A phenylalanine sits on a helix of Sclerotiniaceae cofilin with two methionines just one turn away, forming a greasy patch at one end of the site explored here. The binder is a three-helix miniprotein of 73 residues.

Target sequence: MKLQKKIKWIVYKINDEGTKVVVDTSSESADWEPFREVLVNAKALNKNKTQGKGPRYAVYDFNYDLANGEGQRTKLTFISWSPDDASTFPKMMYASTKESFKRALSGLSGDELQANDEADLEENEMLKTVSKGTAALK

Starting binder: SAAAADSDDTMESLYRQAEALSSGDSPDSSFLNFPLRELHEFLLENASDDMDDDEFEKLMKKFQRMIRRRRRR

Structure prediction before any mutation:
Amino acid sequence: MKLQKKIKWIVYKINDEGTKVVVDTSSESADWEPFREVLVNAKALNKNKTQGKGPRYAVYDFNYDLANGEGQRTKLTFISWSPDDASTFPKMMYASTKESFKRALSGLSGDELQANDEADLEENEMLKTVSKGTAALK
Amino acid sequence: SAAAADSDDTMESLYRQAEALSSGDSPDSSFLNFPLRELHEFLLENASDDMDDDEFEKLMKKFQRMIRRRRRR
């Protein structure tokens, strides 16, 4: 199997000024841990302009083997990261912006996941959800 | 829907679209067809950290009415 260097995931953020959605980080590597760390360590400004935990949007191109051995599947998935322990203001900004941002992007498949804590970001849990239980787990 | 679609081309396109939206060539959130700057200012002035979901929903309806007035003549 040939490995081709293509973008595997993109993380987006609302800038601190609240005026744009921008690329935060992207990668050509499907390694899960770097992706998880970007979300877990994400920061945003609270209403009082102090820094705290922040939400993000992401698109991840999941590629997984079927547990039944019949090959590989891909699922391009939009992920809304809204950590439960982030403050209300950044969570409101991202919640209010999400559908319009998704609509501004051409090519989304309509598949979406909501993640709210680190348990939601465990790789095997994510694979179970994305594949509806058909993925070969790690 | 299109499980066989070439997702590699789609991911590159999604990246480029976000770059175009965030570049100096598109002056603000109106390029997204969404008034992000106005929303940010509105929430700074009108939202509180202890606001509940019902209060937030009413606040967003007020915002949407304000934006509709400014865009229609």
């Amino acid at each position: 199997m040939k490995l081709q260097k293509k973008i595997k995931w993109i993380v987006y953020k609302i800038n601190d000024e609240g005026t744009k959605v921008v690329v935060d980080t992207s990668s050509e590597s499907a390694d899960w841990e770097p992706f998880r760390e970007v979300l877990v360590n994400a920061k945003a400004l609270n209403k009082n302009k102090t820094q705290g935990k922040g939400p993000r949007y992401a698109v991840y191109d999941f590629n997984y083997d079927l547990a039944n051995g019949e090959g590989q599947r891909t699922k391009l998935t939009f992920i809304s990261w809204s950590p439960d322990d982030a403050s209300t203001f950044p969570k409101m900004m991202y919640a209010s912006t999400k559908e319009s941002f998704k609509r501004a992007l051409s090519g989304l498949s309509g598949d979406e996941l909501q993640a709210n804590d680190e348990a939601d970001l465990e790789e095997n849990e994510m694979l179970k959800t994305v594949s509806k239980g058909t993925a070969a787990l790690k | 829907s299109a499980a066989a679609a070439d997702s590699d081309d789609t991911m590159e396109s999604l990246y480029r679209q976000a770059e175009a939206l965030s570049s100096g060539d598109s002056p603000d959130s109106s390029f997204l067809n969404f008034p992000l700057r106005e929303l940010h200012e509105f929430l700074l002035e009108n939202a509180s950290d202890d606001m509940d979901d019902d209060e937030f929903e009413k606040l967003m309806k007020k915002f949407q009415r304000m934006i509709r007035r400014r865009r229609r003549r």

All structures here are predicted, and every verdict on binding is computed from them rather than measured. Each variant is built on, and compared with, the baseline: the best design so far. Mutations are always in the binder.

## Variant 1: T10→M/L14→W/H40→I

In binder helix 1, T10 rests on target L76 and G107, and L14 on target L76, L105 and L108. In helix 2, H40 hydrogen-bonds to the target's E17 backbone and touches its F89 and M93. With these mutations, the binder is expected to bind far less tightly.

No reliable bound arrangement emerges. Tryptophan may crowd the leucine cluster, and isoleucine cannot supply histidine's hydrogen bond, but neither effect is isolated.

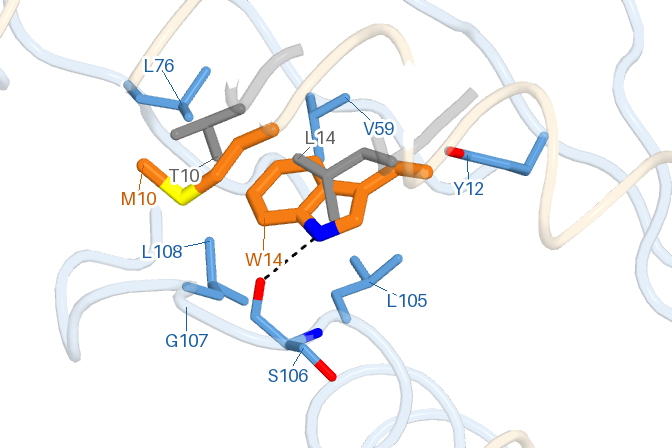
L14→W/T10→M near target L76, L105 and L108, with old side chains gray, new ones orange and target residues blue. Each close-up shows one of several predicted models, with close polar atoms joined by dashes; the description keeps to bonds found in a majority of the models.

## Variant 2: L36→P

L36, in helix 2, lies against target G18, T19, K20 and T97. In the presence of L36→P, predicted binding appears diminished.

Proline keeps only target T19, and binder F34 loses target T97 and S100. Lacking a backbone NH, proline probably disturbs the helix.

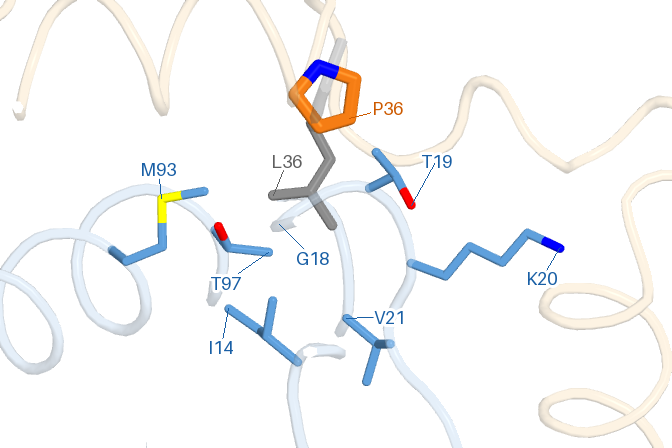
L36→P beside target G18, T19, K20 and T97.

## Variant 3: L36→V

The same leucine, bridging the target's G18–K20 loop and T97, becomes valine. If we introduce L36→V, what we expect to see is steady binding.

Valine retains target T19 and K20, which apparently suffices. The baseline keeps leucine.

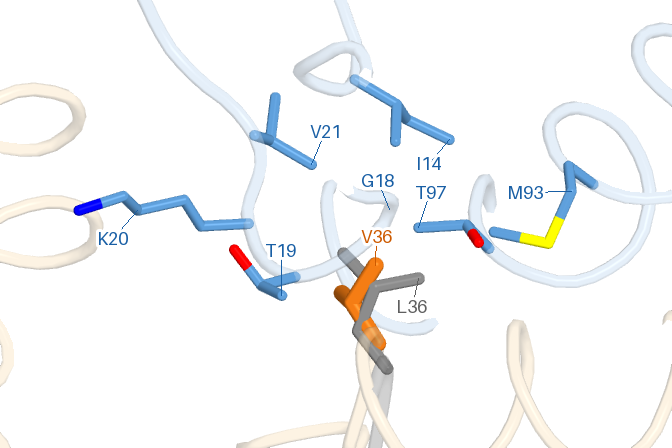
L36→V beside target G18, T19, K20 and T97.

## Variant 4: D8→E/A18→S/R37→E

In helix 1, D8 touches target K6 near the like-charged D61, and A18 meets target Y12. R37, in helix 2, leans on target T19. The modelled interface after these mutations is plausibly as stable as before.

S18 gains a hydrogen bond to target Y12, while binder L14 loses target L76 and L108. Gains and losses may cancel, and the baseline stands.

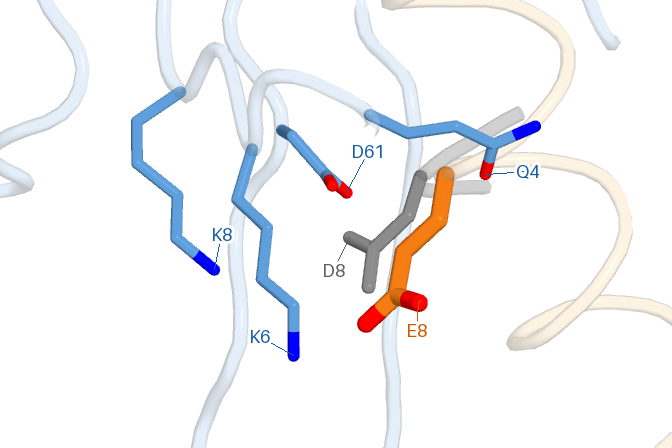
D8→E near target K6 and D61.

## Variant 5: A3→Q/L14→I/F34→L

A3 grazes target T74, L14 sits among target L76, L105 and L108, and F34 covers target T97 and S100. The predicted interaction between the target and this variant suffers.

L34 keeps its partners, but I14 trades target L76 and L108 for V59 and a backbone hydrogen bond to Y12. Isoleucine's shape may suit the cluster poorly, though the other mutations could contribute.

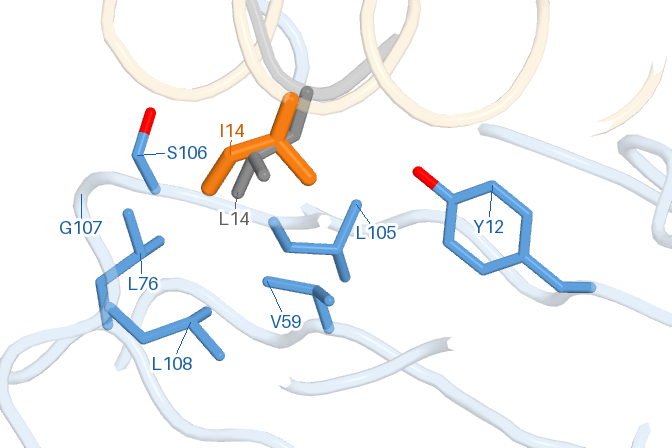
L14→I among target V59, L76, L105 and L108.

## Variant 6: S22→A

S22, late in helix 1, touches target V22 and hydrogen-bonds through its backbone to target K20. The prediction for S22→A on the target: probable improvement.

A22 only brushes the target, but neighbouring binder L21 gains target A104. Alanine's preference for helices may steady this turn. This becomes the baseline.

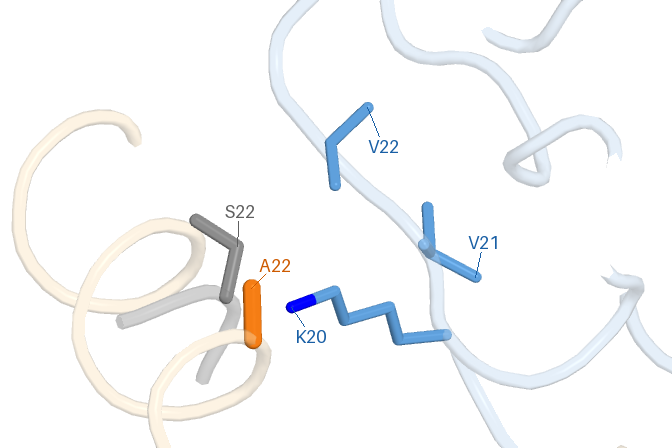
S22→A beside target K20, V21 and V22.

## Variant 7: E12→P/L44→M/S48→D

E12 in helix 1 skims target K5 and I7, and loop residue S48 skims target K47 and T88. L44 in helix 2 contacts target F89 and K47. With these mutations, the binder is expected to bind less tightly.

M44 still reaches target F89, but binder L14 loses target L76 and L108. A proline distorting helix 1 is a plausible cause.

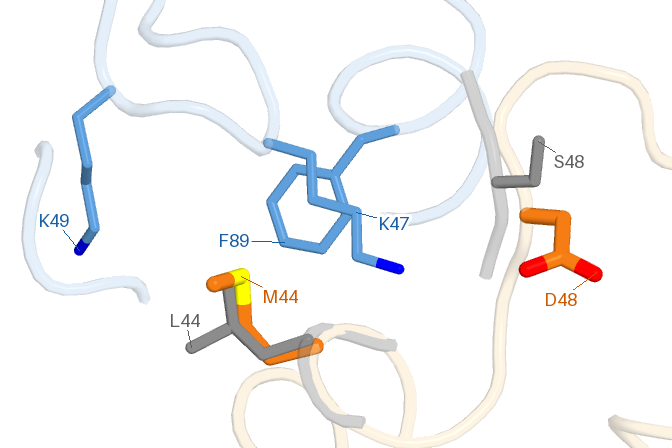
L44→M/S48→D near target K47 and F89.

## Variant 8: F56→V

F56, in helix 3, rests on target M92. In the presence of F56→V, predicted binding appears enhanced.

Valine keeps that contact. Binder M60 loses target S96, while binder D49 gains target S87 and a hydrogen bond to the F89 backbone. The smaller side chain may let the binder's loop settle closer. V56 is carried forward.

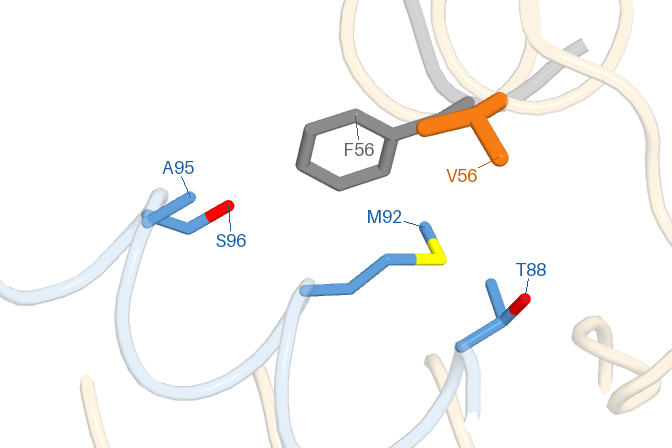
F56→V near target T88, M92 and S96.

## Variant 9: L44→Q

L44 presses against target F89, its backbone hydrogen-bonded to target K47. If we introduce L44→Q, what we expect to see is looser binding.

Glutamine still touches the ring, but the hydrogen bond disappears. A polar amide is probably a poorer partner for phenylalanine.

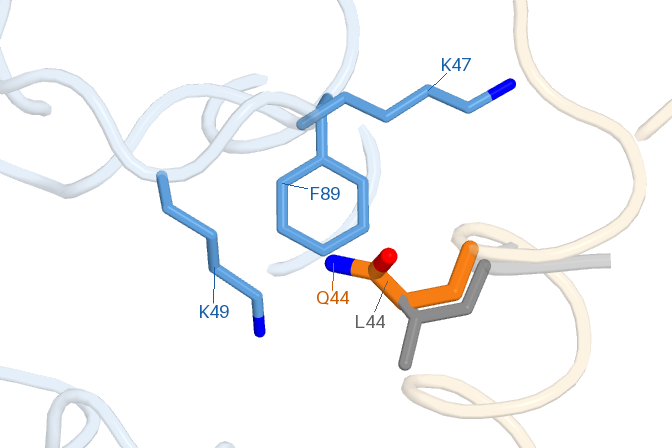
L44→Q near target K47 and F89.

## Variant 10: D9→K/E12→I/P35→Y

D9 and E12 hardly reach target K2 and I7, respectively, and P35 in helix 2 has no consistent partner. The modelled interface after these mutations is plausibly more stable.

Y35 hydrogen-bonds to the side chain and backbone of target S96, I12 settles on target I7, and K9 makes no lasting contact. Both the new contacts and the removal of a helical proline could help. All three mutations join the baseline.

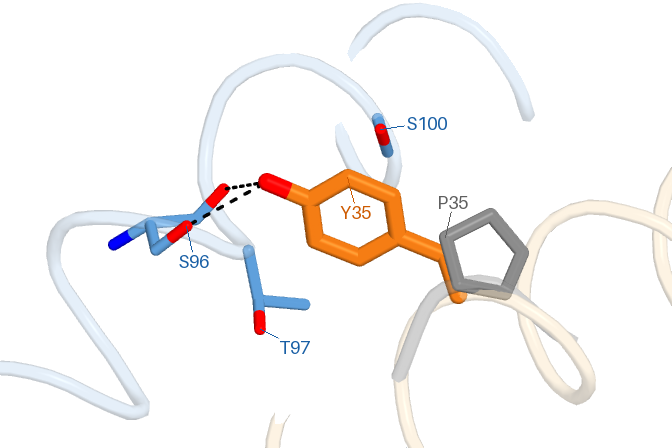
P35→Y beside target S96, T97 and S100.

## Variant 11: D8→R/L36→I/A47→L

D8 still sits by target K6 and D61, and L36 now touches target I14, T19, K20 and T97. Loop residue A47 offers only a backbone hydrogen bond to target K47. The predicted interaction between the target and this variant benefits.

R8 removes a like-charge pairing and hydrogen-bonds to the target's K5 backbone. I36 spans the target's G18–K20 loop and T97, and binder L47 adds packing against target T88 and F89. Any of these could contribute, and all are kept.

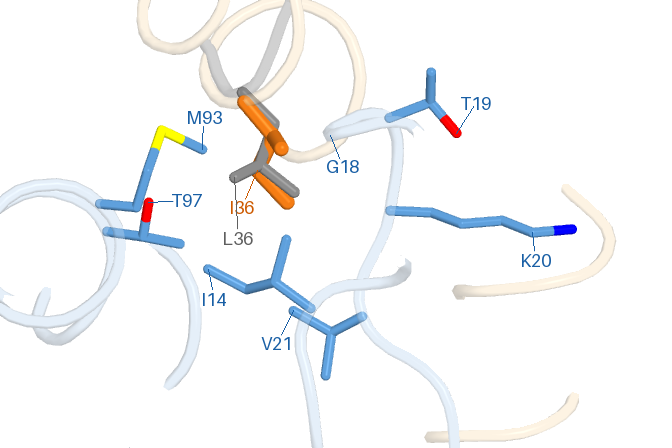
L36→I beside target G18, T19, K20 and T97.

## Variant 12: R8→N

R8 hydrogen-bonds to the target's K5 backbone. The prediction for R8→N on the target: probable wash.

Asparagine bonds to the backbone of target K5 and I7, suggesting that positive charge is unnecessary here. The baseline keeps arginine.

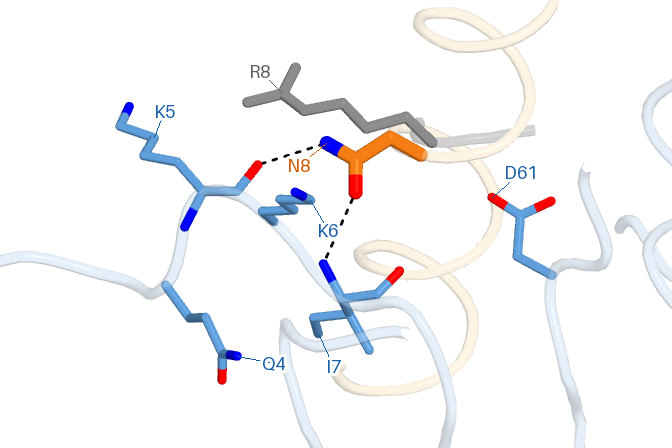
R8→N near target K5, I7 and D61.

## Variant 13: R16→N/F31→V/L47→P

R16 and F31 lightly touch target K2 and S100, respectively, while binder L47 engages target K47, T88 and F89. With these mutations, the binder is expected to bind far less tightly.

The binder cannot be placed with confidence, so contacts offer no explanation. Proline may reshape the loop, or the other mutations may unsettle the fold.

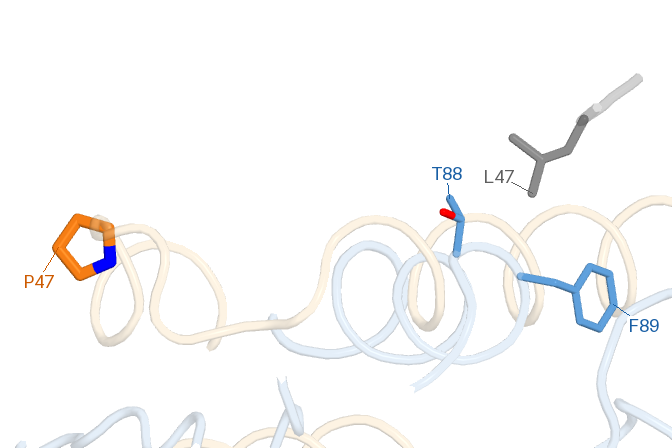
L47→P near target T88 and F89, with the variant laid onto the baseline's pose.

## Variant 14: M11→P

M11, in helix 1, nestles among target I7, W9, I10, V59, D61 and L76. In the presence of M11→P, predicted binding appears diminished.

Proline loses target W9, I10 and V59, and binder T10 loses target G107. It likely underfills the pocket and strains the helix.

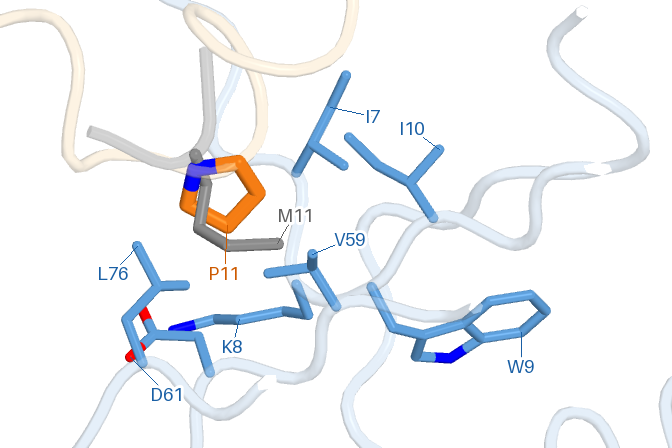
M11→P among target I7, W9, I10, V59 and L76.

## Variant 15: Y15→L/R16→G/A22→P

Y15 lies across target I7, I10, V23 and S26, R16 grazes target K2, and the A22 backbone now bonds to target K20. If we introduce these mutations, what we expect to see is steady binding.

L15 keeps tyrosine's hydrophobic partners, which may be what matters. P22 touches target K20, perhaps tolerated because it comes late in the helix. The baseline is unchanged.

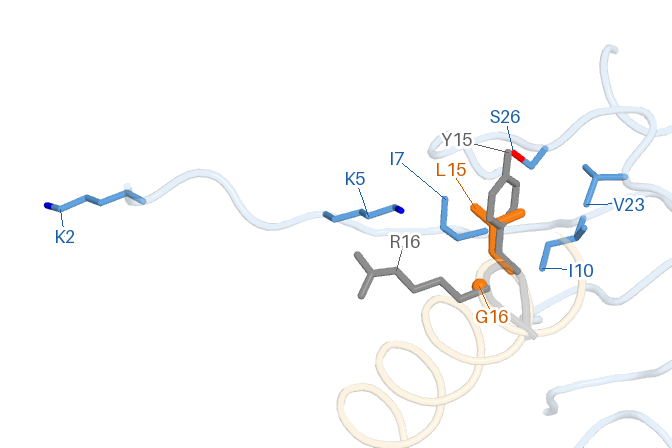
Y15→L/R16→G near target K2, I7, I10 and V23.

## Variant 16: A18→D/D28→Y/R37→T

A18 meets target Y12, while in helix 2 D28 touches target A104 and R37 touches target T19. The modelled interface after these mutations is plausibly less stable.

D18 leaves target Y12 and bonds to the V23 backbone, Y28 keeps its partner, and T37 nearly loses contact. Binder L14 also loses target L76. A charge at position 18 may shift helix 1, though no variant tests it alone.

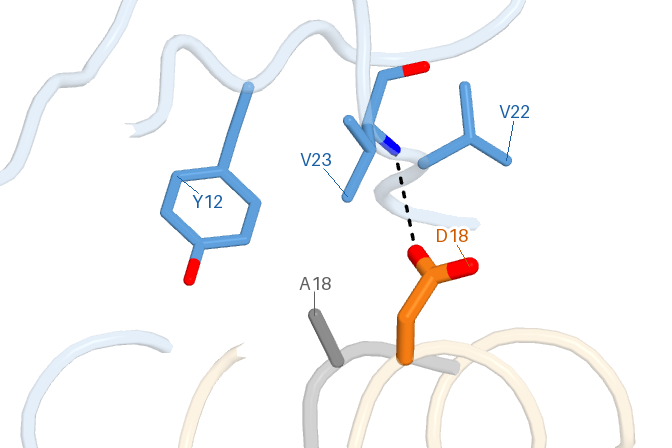
A18→D near target Y12, V22 and V23.

## What this target wants

The best design is variant 11, predicted to bind far better than the start. It carries D8→R/D9→K/E12→I/S22→A/P35→Y/L36→I/A47→L/F56→V.

Final binder: SAAAADSRKTMISLYRQAEALASGDSPDSSFLNFYIRELHEFLLENLSDDMDDDEVEKLMKKFQRMIRRRRRR

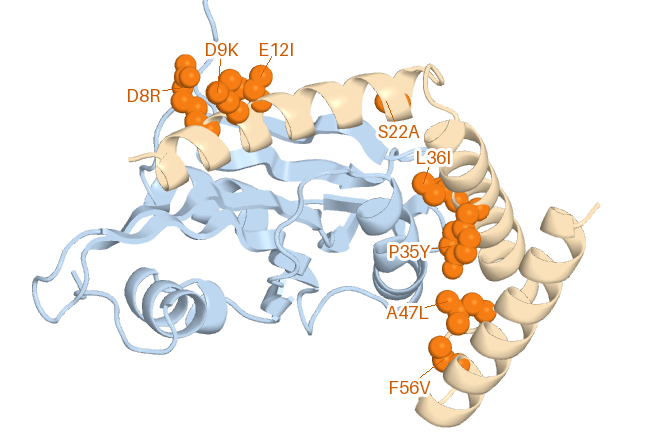
The final complex, with the target pale blue, the binder pale orange and side chains that differ from the start as orange spheres.

The predictions favor hydrophobic side chains on two patches. Binder M11, L14 and Y15 cover the surface around target I7, I10, V59 and L76, with leucine apparently acceptable at 15. Binder L43, L44, L47 and a compact V56 cover the target's F89, M92 and M93. Between the patches, position 36 accepts leucine, valine or isoleucine.

The favored design also supplies hydrogen bonds: binder H40 to the target's E17 backbone, Y35 to target S96, and arginine at 8 to the target's K5 backbone, where asparagine does about as well.

The predictions most clearly disfavor proline at binder positions 11 and 36, and glutamine at 44. On the weaker evidence of combined mutations, they also discourage proline at 12 or 47, aspartate at 18, and replacing L14 or H40.